A minibinder against a Rhodospirillaceae glyoxalase

The site on this glyoxalase from a Rhodospirillaceae bacterium posed a problem of mixed chemistry. Charged side chains of both signs lay beside exposed backbone and nonpolar surface, and any polar group that a binder covered would need a partner in place of the water it lost.

Target sequence: MKRRLLRLKLDNSPRENAMIFQLSHVAIPVTDMTAMRRFYTKTLGFVVTDQKGEYPGETVFMSANPNEHHQVVLAANGGTVDTDAVLGHFAMRVGSLQELKRLRQRLIESDIGPLRCLSHGTTWSVYFRDPENTQIEILTDTPWHVAQPCGFEVDFDQPEEELIVKTEAHARTLPGFRPRADWSANHSAIIKNYS

Starting minibinder, 89 residues: GPPTADELFDAVQAAYFRWKNAGGKDQALIDAFIDAAETFFDKLEADPIPYEPSDDRQLTFMLENAYAVVGPDDQARLQGIADYAERFR

A model of the two together, with the target as the first chain:
Amino acid sequence: MKRRLLRLKLDNSPRENAMIFQLSHVAIPVTDMTAMRRFYTKTLGFVVTDQKGEYPGETVFMSANPNEHHQVVLAANGGTVDTDAVLGHFAMRVGSLQELKRLRQRLIESDIGPLRCLSHGTTWSVYFRDPENTQIEILTDTPWHVAQPCGFEVDFDQPEEELIVKTEAHARTLPGFRPRADWSANHSAIIKNYS
Amino acid sequence: GPPTADELFDAVQAAYFRWKNAGGKDQALIDAFIDAAETFFDKLEADPIPYEPSDDRQLTFMLENAYAVVGPDDQARLQGIADYAERFR
């Protein structure tokens, strides 16, 4: 008996602007920062790109991808960001500031909140909680690098052009400000030297 | 007892991030980073201890980022550390 696999025909009309999420990074609460830092650097080959506090760090930012400032963030138990947060979060990237603003509006209309809207200098970000209280960050990249950690509130109700201008003006006052492409090129050259 | 290579490399990282987090303009802090890096390689030269690829990757990242923001005299000193590291690769 011959089995015939039917292929569903889908309407080829352009769909409404579907939002594509890409996993960006995770933040992991840690008890033993020295052991965890050594695991990710020595065993897995990550580079520590930024650090808050004295070594071994209260917050440690790490990457093994030249296009990412951080893929893993380690946060010491005594360095939790928020008393109401479950330690740790994960972050997803959307393709544009316009998409991020649209997502924020959808969350408001769905009565999701509270929302925390900020820039890290390297991103614009919206933070909220899912129904089981996991902290979610949705972000999009700015054209800039700034030393991390960095955070300042931004008004997403402004027109996109105003938000961009104000974000750049503030970011230029912060440590480590440079074009993202310059930081990424330097990071990429370092990683390639180990192949 | 005398510090291990791992403890000395921990000190290199500590000195770098202390310099960076203070704004990357403090001469005493960049001197401490350079001195810590020299002390680490002096240990590897005195004891035939492998130069781990992970340490090389981390150090190279720190040297490149410091080099991008310091003046010519400190750039020459950082290049000196890079040259020292090359002897162990």
């Amino acid at each position: 008996m011959k089995r015939r696999l039917l292929r569903l025909k889908l309407d080829n009309s352009p769909r409404e602007n579907a939002m594509i999420f890409q996993l960006s990074h995770v933040a992991i609460p840690v008890t033993d920062m020295t052991a965890m830092r050594r695991f990710y650097t020595k065993t897995l080959g990550f580079v520590v790109t930024d650090q808050k506090g004295e070594y071994p760090g209260e917050t440690v930012f790490m990457s093994a991808n030249p296009n990412e400032h951080h893929q893993v963030v380690l946060a010491a138990n005594g360095g939790t960001v928020d008393t109401d947060a479950v330690l740790g979060h994960f972050a997803m990237r959307v393709g544009s500031l316009q998409e991020l603003k649209r997502l924020r509006q959808r969350l408001i209309e769905s009565d999701i909140g509270p929302l925390r809207c900020l820039s890290h200098g390297t991103t614009w970000s919206v933070y909220f909680r899912d129904p089981e209280n996991t902290q979610i960050e949705i972000l999009t990249d700015t054209p800039w690098h700034v030393a991390q950690p960095c955070g300042f509130e931004v008004d997403f109700d402004q027109p996109e052009e105003e938000l961009i201008v104000k974000t750049e003006a503030h970011a230029r006052t912060l440590p480590g400000f440079r074009p993202r492409a310059d930081w990424s090129a330097n990071h990429s050259a370092i990683i390639k030297n180990y192949s | 007892g005398p510090p291990t290579a791992d403890e000395l490399f921990d000190a290199v990282q500590a000195a770098y991030f202390r310099w960076k987090n203070a704004g990357g303009k403090d001469q005493a802090l960049i001197d401490a980073f350079i001195d810590a890096a020299e002390t680490f390689f002096d240990k590897l030269e005195a004891d035939p201890i492998p130069y781990e690829p992970s340490d090389d990757r981390q150090l190279t990242f720190m040297l490149e980022n410091a080099y991008a923001v310091v003046g010519p005299d400190d750039q020459a000193r950082l290049q000196g550390i890079a040259d020292y590291a090359e002897r162990f690769r």

The starting design engaged the target through two helices. Helix 1 ran past target Arg37, Arg38, Lys42 and the stretch from Val48 to Tyr55. Helix 3 met target Lys42, the strand from Val47 to Thr49, and the helical residues Trp183, Ile190 and Tyr194.

All structures and outcomes were computed, not measured, with effects on binding inferred from the modelled interfaces. Each variant was made from the incumbent, the best design up to that point, and compared with it. Mutations always refer to the binder.

1. Phe17 to Leu in helix 1, with Ser54 to Asn in helix 3, gave a large predicted loss. The phenyl ring had rested on target Val48, Asp50 and Gln51, and the serine against target Lys42. Leucine may have covered the strand less well than a flat ring, but the variant could not be placed reliably, so there were no new contacts to test that idea. The starting design remained the incumbent.

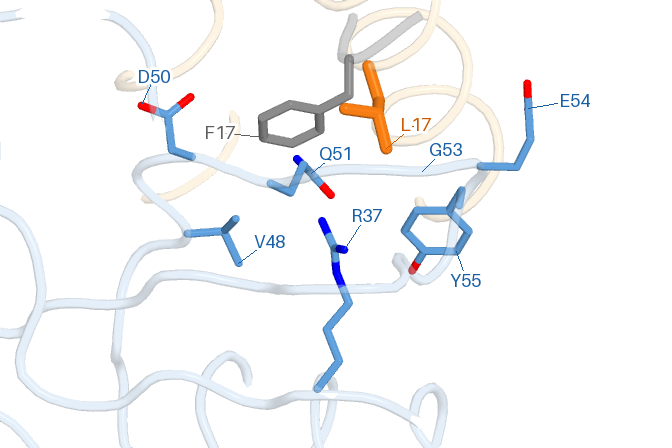
Phe17 to Leu near target Val48, Asp50 and Gln51, with the old side chain gray, the new one orange and target residues blue. Throughout, dashed lines are the polar contacts of just the one model drawn; some don't hold up in repeat predictions, and the text doesn't count them.

2. Glu52 to Asn in a loop, with Phe61 to Tyr and Glu64 to Asn in helix 3, produced a predicted gain. Tyr61 still lay on target Val47, Thr49 and Ile190, but exchanged Trp183 for His187, to which it hydrogen-bonded. Asn64 kept the contact with target Ile190, Asn52 grazed target Lys42, and binder Ser54 and Arg57 gained bonds to the target backbone. Adding a polar partner while keeping the ring plausibly helped, although that effect was not isolated. All three mutations were carried forward.

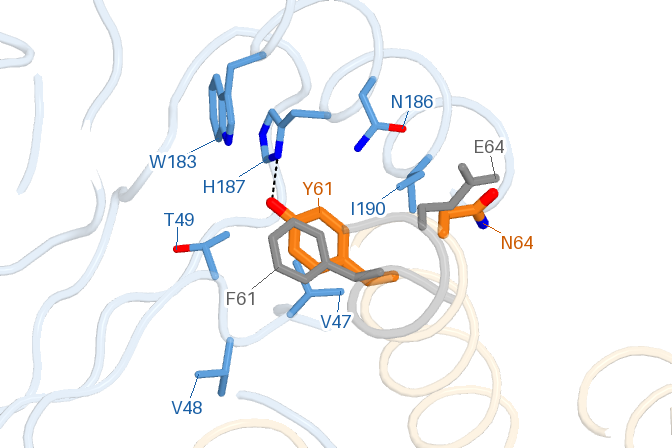
Phe61 to Tyr and Glu64 to Asn, with target Val47, Thr49, Trp183, His187 and Ile190.

3. Glu7 to Trp in helix 1, Thr60 to Tyr in helix 3 and Tyr61 to Phe together caused a large predicted loss. Position 60 lost its hydrogen bond to target Tyr194, position 61 lost target His187 and Ile190, and Trp7 only brushed target Arg38, as the glutamate had. Helix 1 also gave up contacts with target Tyr55, suggesting a disturbance across both helices.

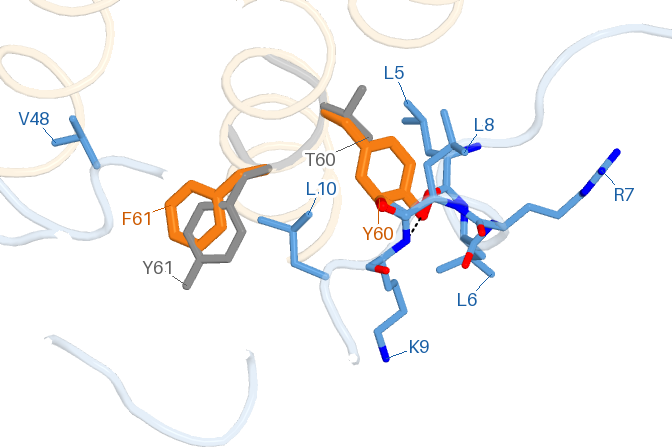
Tyr61 to Phe and Thr60 to Tyr, with the old binder laid onto the new pose and target Leu5 to Leu10 and Val48 drawn.

4. Asn21 to Arg in helix 1 and Asp55 to Tyr in helix 3 also brought a large predicted loss. Position 21 left the backbone of target Gln51 for that of Gln148 and Pro149. The new tyrosine had no lasting partner where aspartate had paired with target Lys42, and binder Asp6 and Asp10 lost their salt bridges too. New backbone bonds apparently could not offset the lost charge pairing.

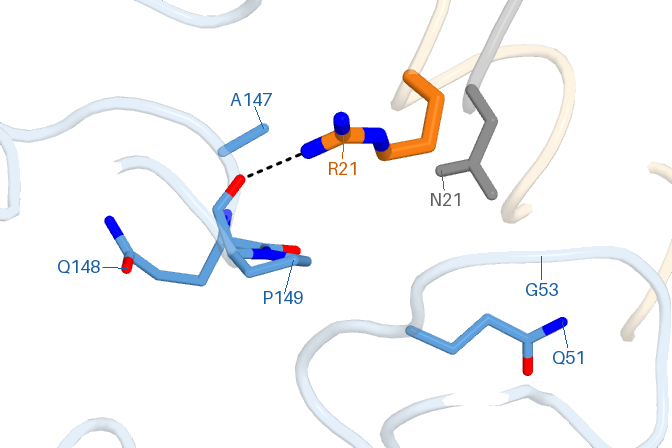
Asn21 to Arg, with target Gln51, Gln148 and Pro149.

5. Asp6 to Ile and Asn21 to Arg, both in helix 1, led to a predicted loss. Ile6 gave up the salt bridge to target Lys42 and scarcely reached Arg38. This time Arg21 bonded to the backbone of target Gly53 and paired with Glu54. A long, flexible side chain may have been a poor exchange for asparagine's short link to target Gln51, though the two mutations were not separated.

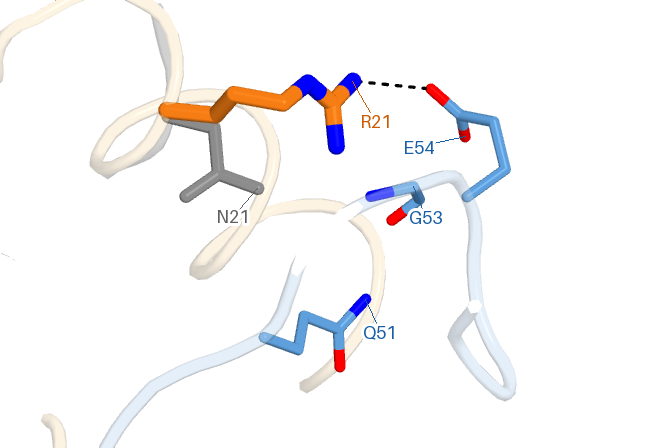
Asn21 to Arg, with target Gln51, Gly53 and Glu54.

6. Ser54 to Asn and Ala68 to Glu, at opposite ends of helix 3, yielded a predicted gain. Asn54 kept the backbone bond to target Lys42, lost that to Thr41 and added contact with Gly45. Where alanine had made no steady contact, Glu68 formed a salt bridge with target Arg178 and lay against Asn186, probably a useful extension of the interface. This variant became the incumbent.

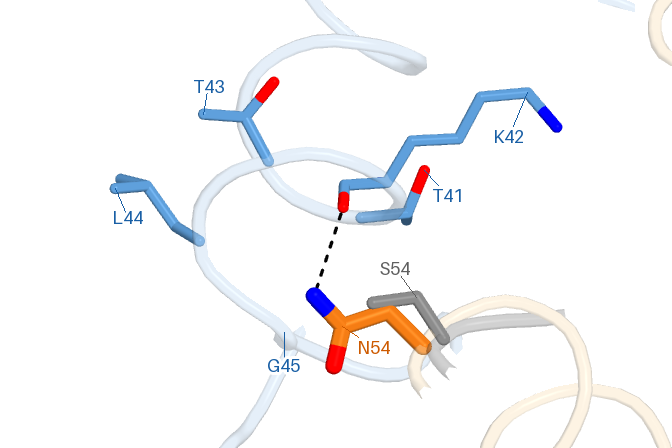
Ser54 to Asn beside target Thr41, Lys42 and Gly45.

7. With Asp55 to Tyr and Asn65 to Asp in helix 3, the result was a large predicted loss. The tyrosine touched target Lys42 but could not balance its charge, and Asp65 did not keep the hydrogen bond to target Asn186. Removing either polar link could have been costly.

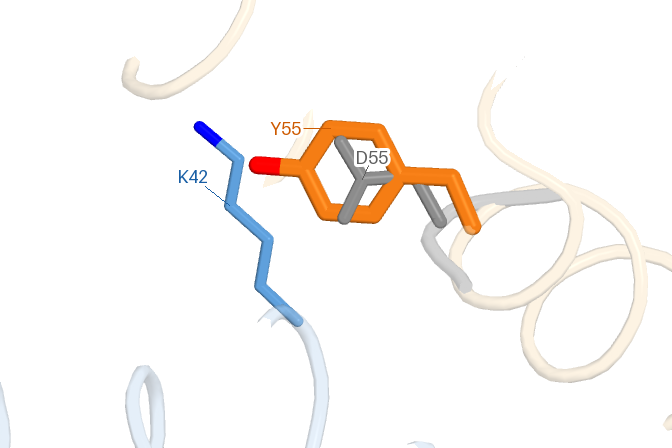
Asp55 to Tyr beside target Lys42.

8. Asp6 to Ile and Gln13 to Ser in helix 1, with Thr39 to Ala in helix 2, left the prediction essentially unchanged. Ile6 traded the salt bridge with target Lys42 for packing against Arg38. The shorter Ser13 still touched target Tyr55 but no longer bonded to Arg37, and position 39 stayed out of contact. The lost bonds were either dispensable or compensated, and the incumbent was retained.

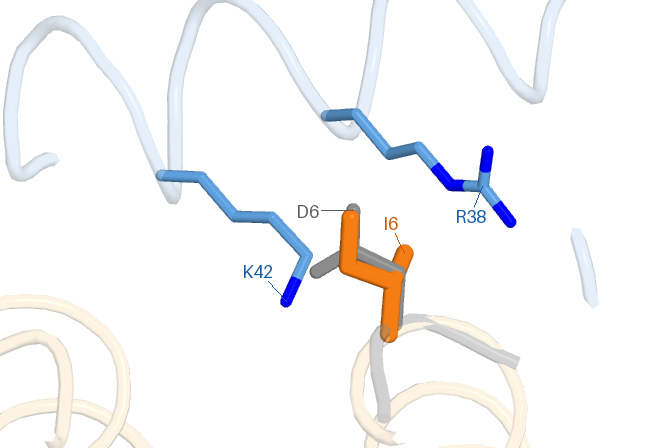
Asp6 to Ile, with target Arg38 and Lys42.

9. Glu68 to Gln, with Arg89 to Val at the binder's C terminus, gave a predicted loss. Gln68 hydrogen-bonded to target Asn186 but lacked the salt bridge to Arg178, while Val89 lost a glancing contact with target Tyr194. Since glutamine nearly matches glutamate in shape, the missing charge was a reasonable suspect.

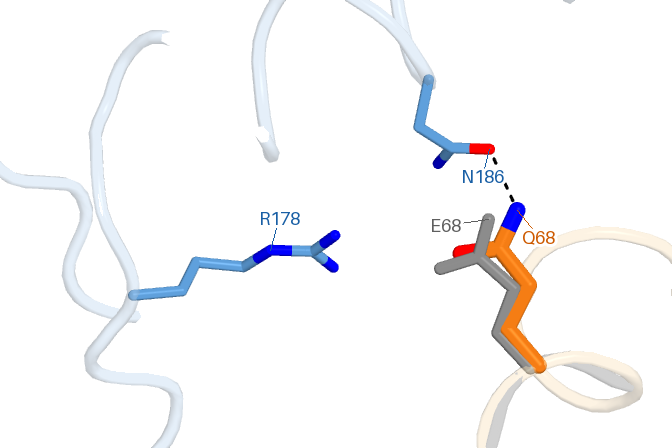
Glu68 to Gln, with target Arg178 and Asn186.

10. Asp10 to Ile and Arg18 to His in helix 1, with Arg57 to Val in helix 3, produced a large predicted loss. Asp10 had engaged target Arg38 and Tyr55, and Arg18 had paired with target Glu54. Arg57 had bonded to the backbone of target Gly45 while lying against Val47 and Tyr194. No dependable arrangement emerged for the variant, so the damage could not be apportioned.

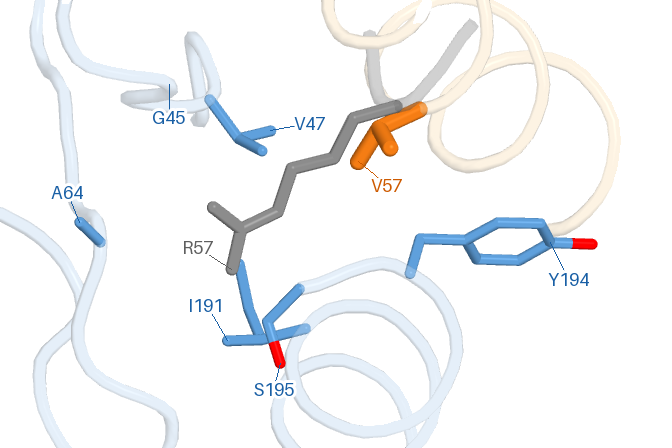
Arg57 to Val, with target Gly45, Val47, Ile191 and Tyr194.

11. Asp10 to Ala and Thr60 to Ile likewise ended in a large predicted loss. Ile60 made fuller contact with target Tyr194, but Ala10 lost both the salt bridge to target Arg38 and the hydrogen bond to Tyr55. Binder Gln13 and Ala14 also parted from that tyrosine, suggesting that the carboxylate had helped to hold this whole patch together.

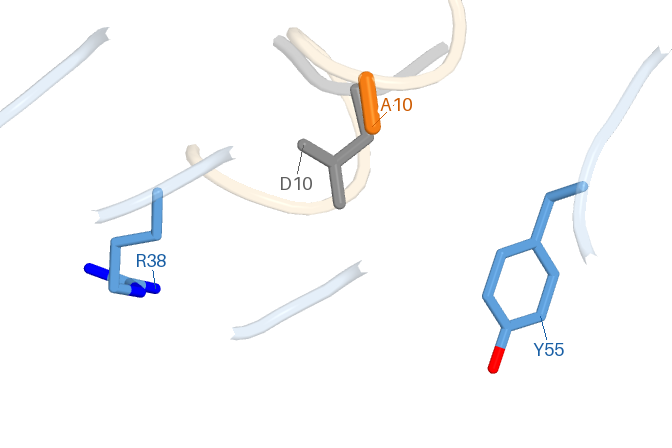
Asp10 to Ala, with target Arg38 and Tyr55.

12. The variant combining Asn52 to Glu, Arg57 to Ser and Glu68 to Asp showed a large predicted loss. Positions 52 and 57 lost the bonds they had made in the incumbent to the backbone of target Lys42 and Gly45, and Ser57 no longer reached target Val47. Asp68 bonded to target Asn186 instead of pairing with Arg178, perhaps because it was one methylene too short.

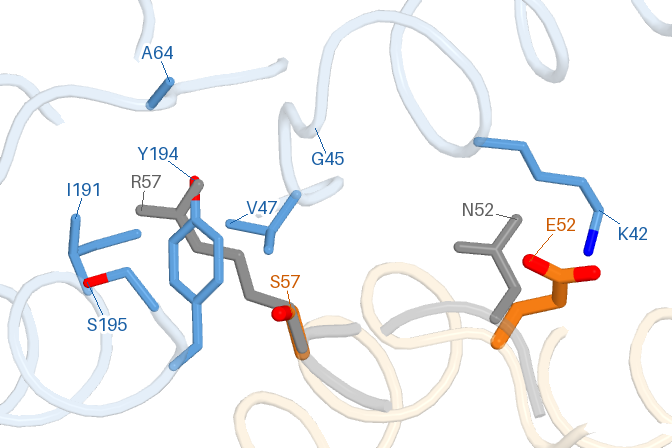
Arg57 to Ser and Asn52 to Glu, with target Lys42, Gly45, Val47 and Tyr194.

13. Asn64 to Phe and Asn65 to Ser made no appreciable predicted difference. Phe64 lay on target Ile190 as asparagine had, and Ser65 lost the hydrogen bond to target Asn186. Binder Tyr61 gained contact with target Ile191, while binder Phe17 lost target Thr49. These shifts may have been minor or may have cancelled, and neither mutation was kept.

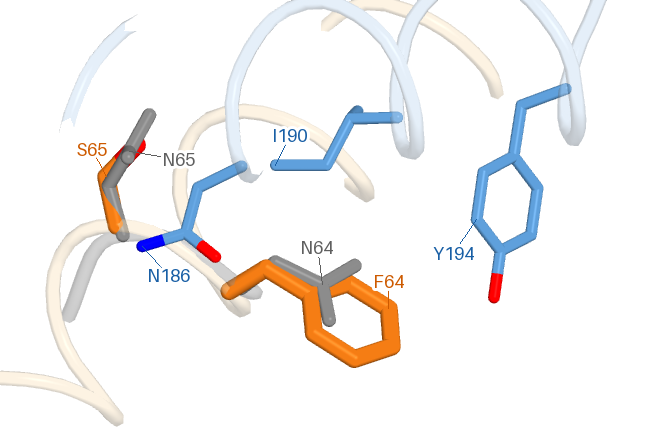
Asn64 to Phe and Asn65 to Ser, with target Asn186, Ile190 and Tyr194.

14. Phe9 to Gln and Phe17 to Tyr in helix 1 resulted in a predicted loss. Both added hydrogen bonds, Gln9 to target Lys42, which phenylalanine had only skimmed, and Tyr17 to the backbone of target Val48. The ring at 17, however, lost target Thr49. The new bonds may not have repaid the cost of removing water from these polar groups.

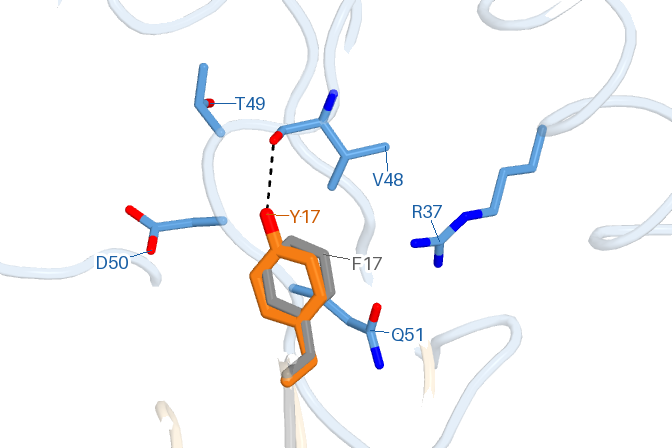
Phe17 to Tyr, with target Val48, Thr49, Asp50 and Gln51.

15. Asp6 to Ile, with Gln58 to Asn in helix 3, delivered a predicted gain. Ile6 again left target Lys42 to lie against Arg38. Gln58 had bonded to the backbone of target Val48, whereas the shorter Asn58 bonded to the backbone of both Phe46 and Val48, still touching Val47. A better fit of amide to backbone was a plausible explanation, since Ile6 had appeared earlier without a gain, but neither mutation was tested alone. Both entered the incumbent.

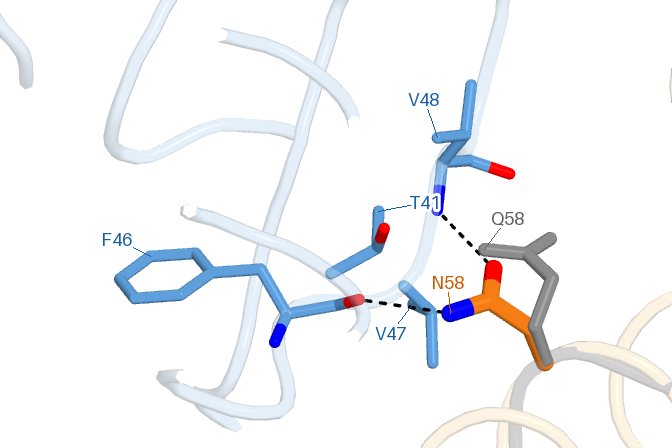
Gln58 to Asn, with target Phe46, Val47 and Val48.

16. Phe9 to Gln and Phe17 to Tyr, repeated on the new incumbent, now gave a large predicted loss. Their own contacts changed as before, but binder Asn58 also lost its bond to target Phe46 and its contact with Val47. Tyr17 and Asn58 both engaged the backbone of target Val48 and may have interfered with each other there.

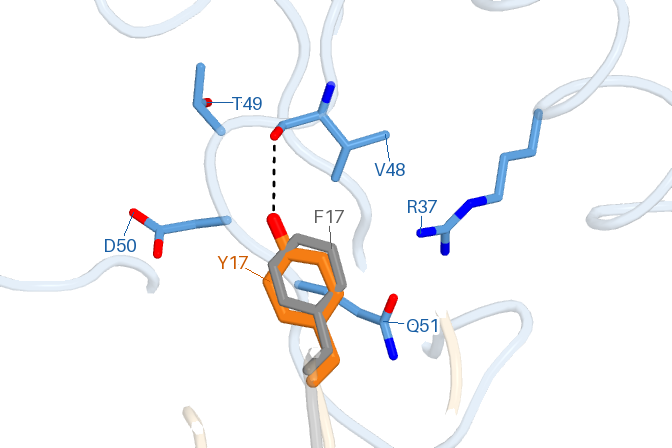
Phe17 to Tyr, with target Arg37 and Val48 to Gln51.

17. Asn54 to Ala, Tyr61 to Phe and Glu68 to Gln brought a large predicted loss. Ala54 lost the backbone bond to target Lys42, Phe61 exchanged target His187 for Trp183, and Gln68 held target Arg178 by a hydrogen bond in place of a salt bridge. Helix 1 also lost contacts with target Tyr55. Much of the helix 3 packing survived, which suggested that its polar links had helped to set the binder's position.

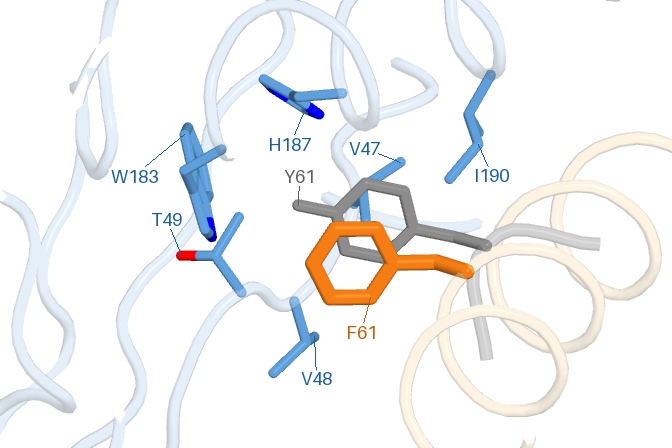
Tyr61 to Phe, with target Val47, Thr49, Trp183, His187 and Ile190.

18. Asn21 to Arg, Thr39 to Ala and Asp55 to Tyr gave a large predicted loss. Asn21 had bonded to the backbone of target Gln51 and Asp55 had paired with target Lys42, while Thr39 had no steady partner. The modelled complex was too uncertain to explain the result, although it agreed with the earlier variants mutated at 21 or 55.

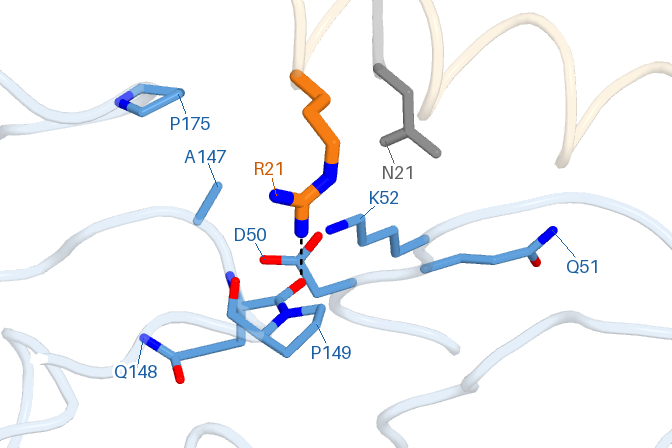
Asn21 to Arg, with target Asp50, Gln51, Gln148 and Pro149.

The best design overall was variant 15, a large predicted gain over the start with a confidently modelled interface. It carried Asp6 to Ile, Glu52 to Asn, Ser54 to Asn, Gln58 to Asn, Phe61 to Tyr, Glu64 to Asn and Ala68 to Glu.

Final sequence: GPPTAIELFDAVQAAYFRWKNAGGKDQALIDAFIDAAETFFDKLEADPIPYNPNDDRNLTYMLNNAYEVVGPDDQARLQGIADYAERFR

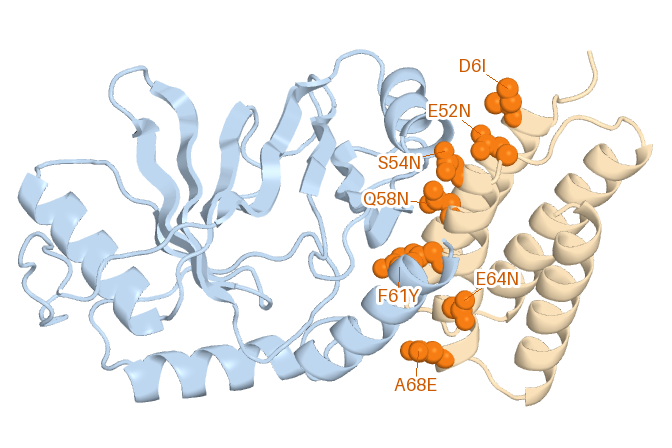
The final complex, with the target pale blue, the binder pale orange and side chains that differ from the start as orange spheres.

Because mutations came in groups, the preferences at single positions remained inferences. On binder helix 1, the predictions favored aspartate at 10 for target Arg38 and Tyr55, phenylalanine at 17 on the target strand, and asparagine at 21 for the backbone of target Gln51. Basic residues at 18 and 20 matched target Glu54 and Asp50.

In and beside helix 3, they favored short amides at 52, 54 and 58 for the exposed target backbone, and arginine at 57 for both backbone bonding and packing. Tyrosine at 61 covered nonpolar surface while bonding to target His187. Aspartate at 55 paired with target Lys42, and glutamate at 68 had both the charge and the reach for target Arg178.

Binder positions 6, 13, 39, 64 and 65 appeared more tolerant, although aspartate at 65 accompanied a large loss. The predictions disfavored variants that removed the acids at 10, 55 or 68, shortened Arg57, put arginine at 21, enlarged Thr60 or replaced the rings at 17 and 61. In particular, they favored a ring hydroxyl at 61 but not at 17, where an added hydrogen bond came with a predicted loss.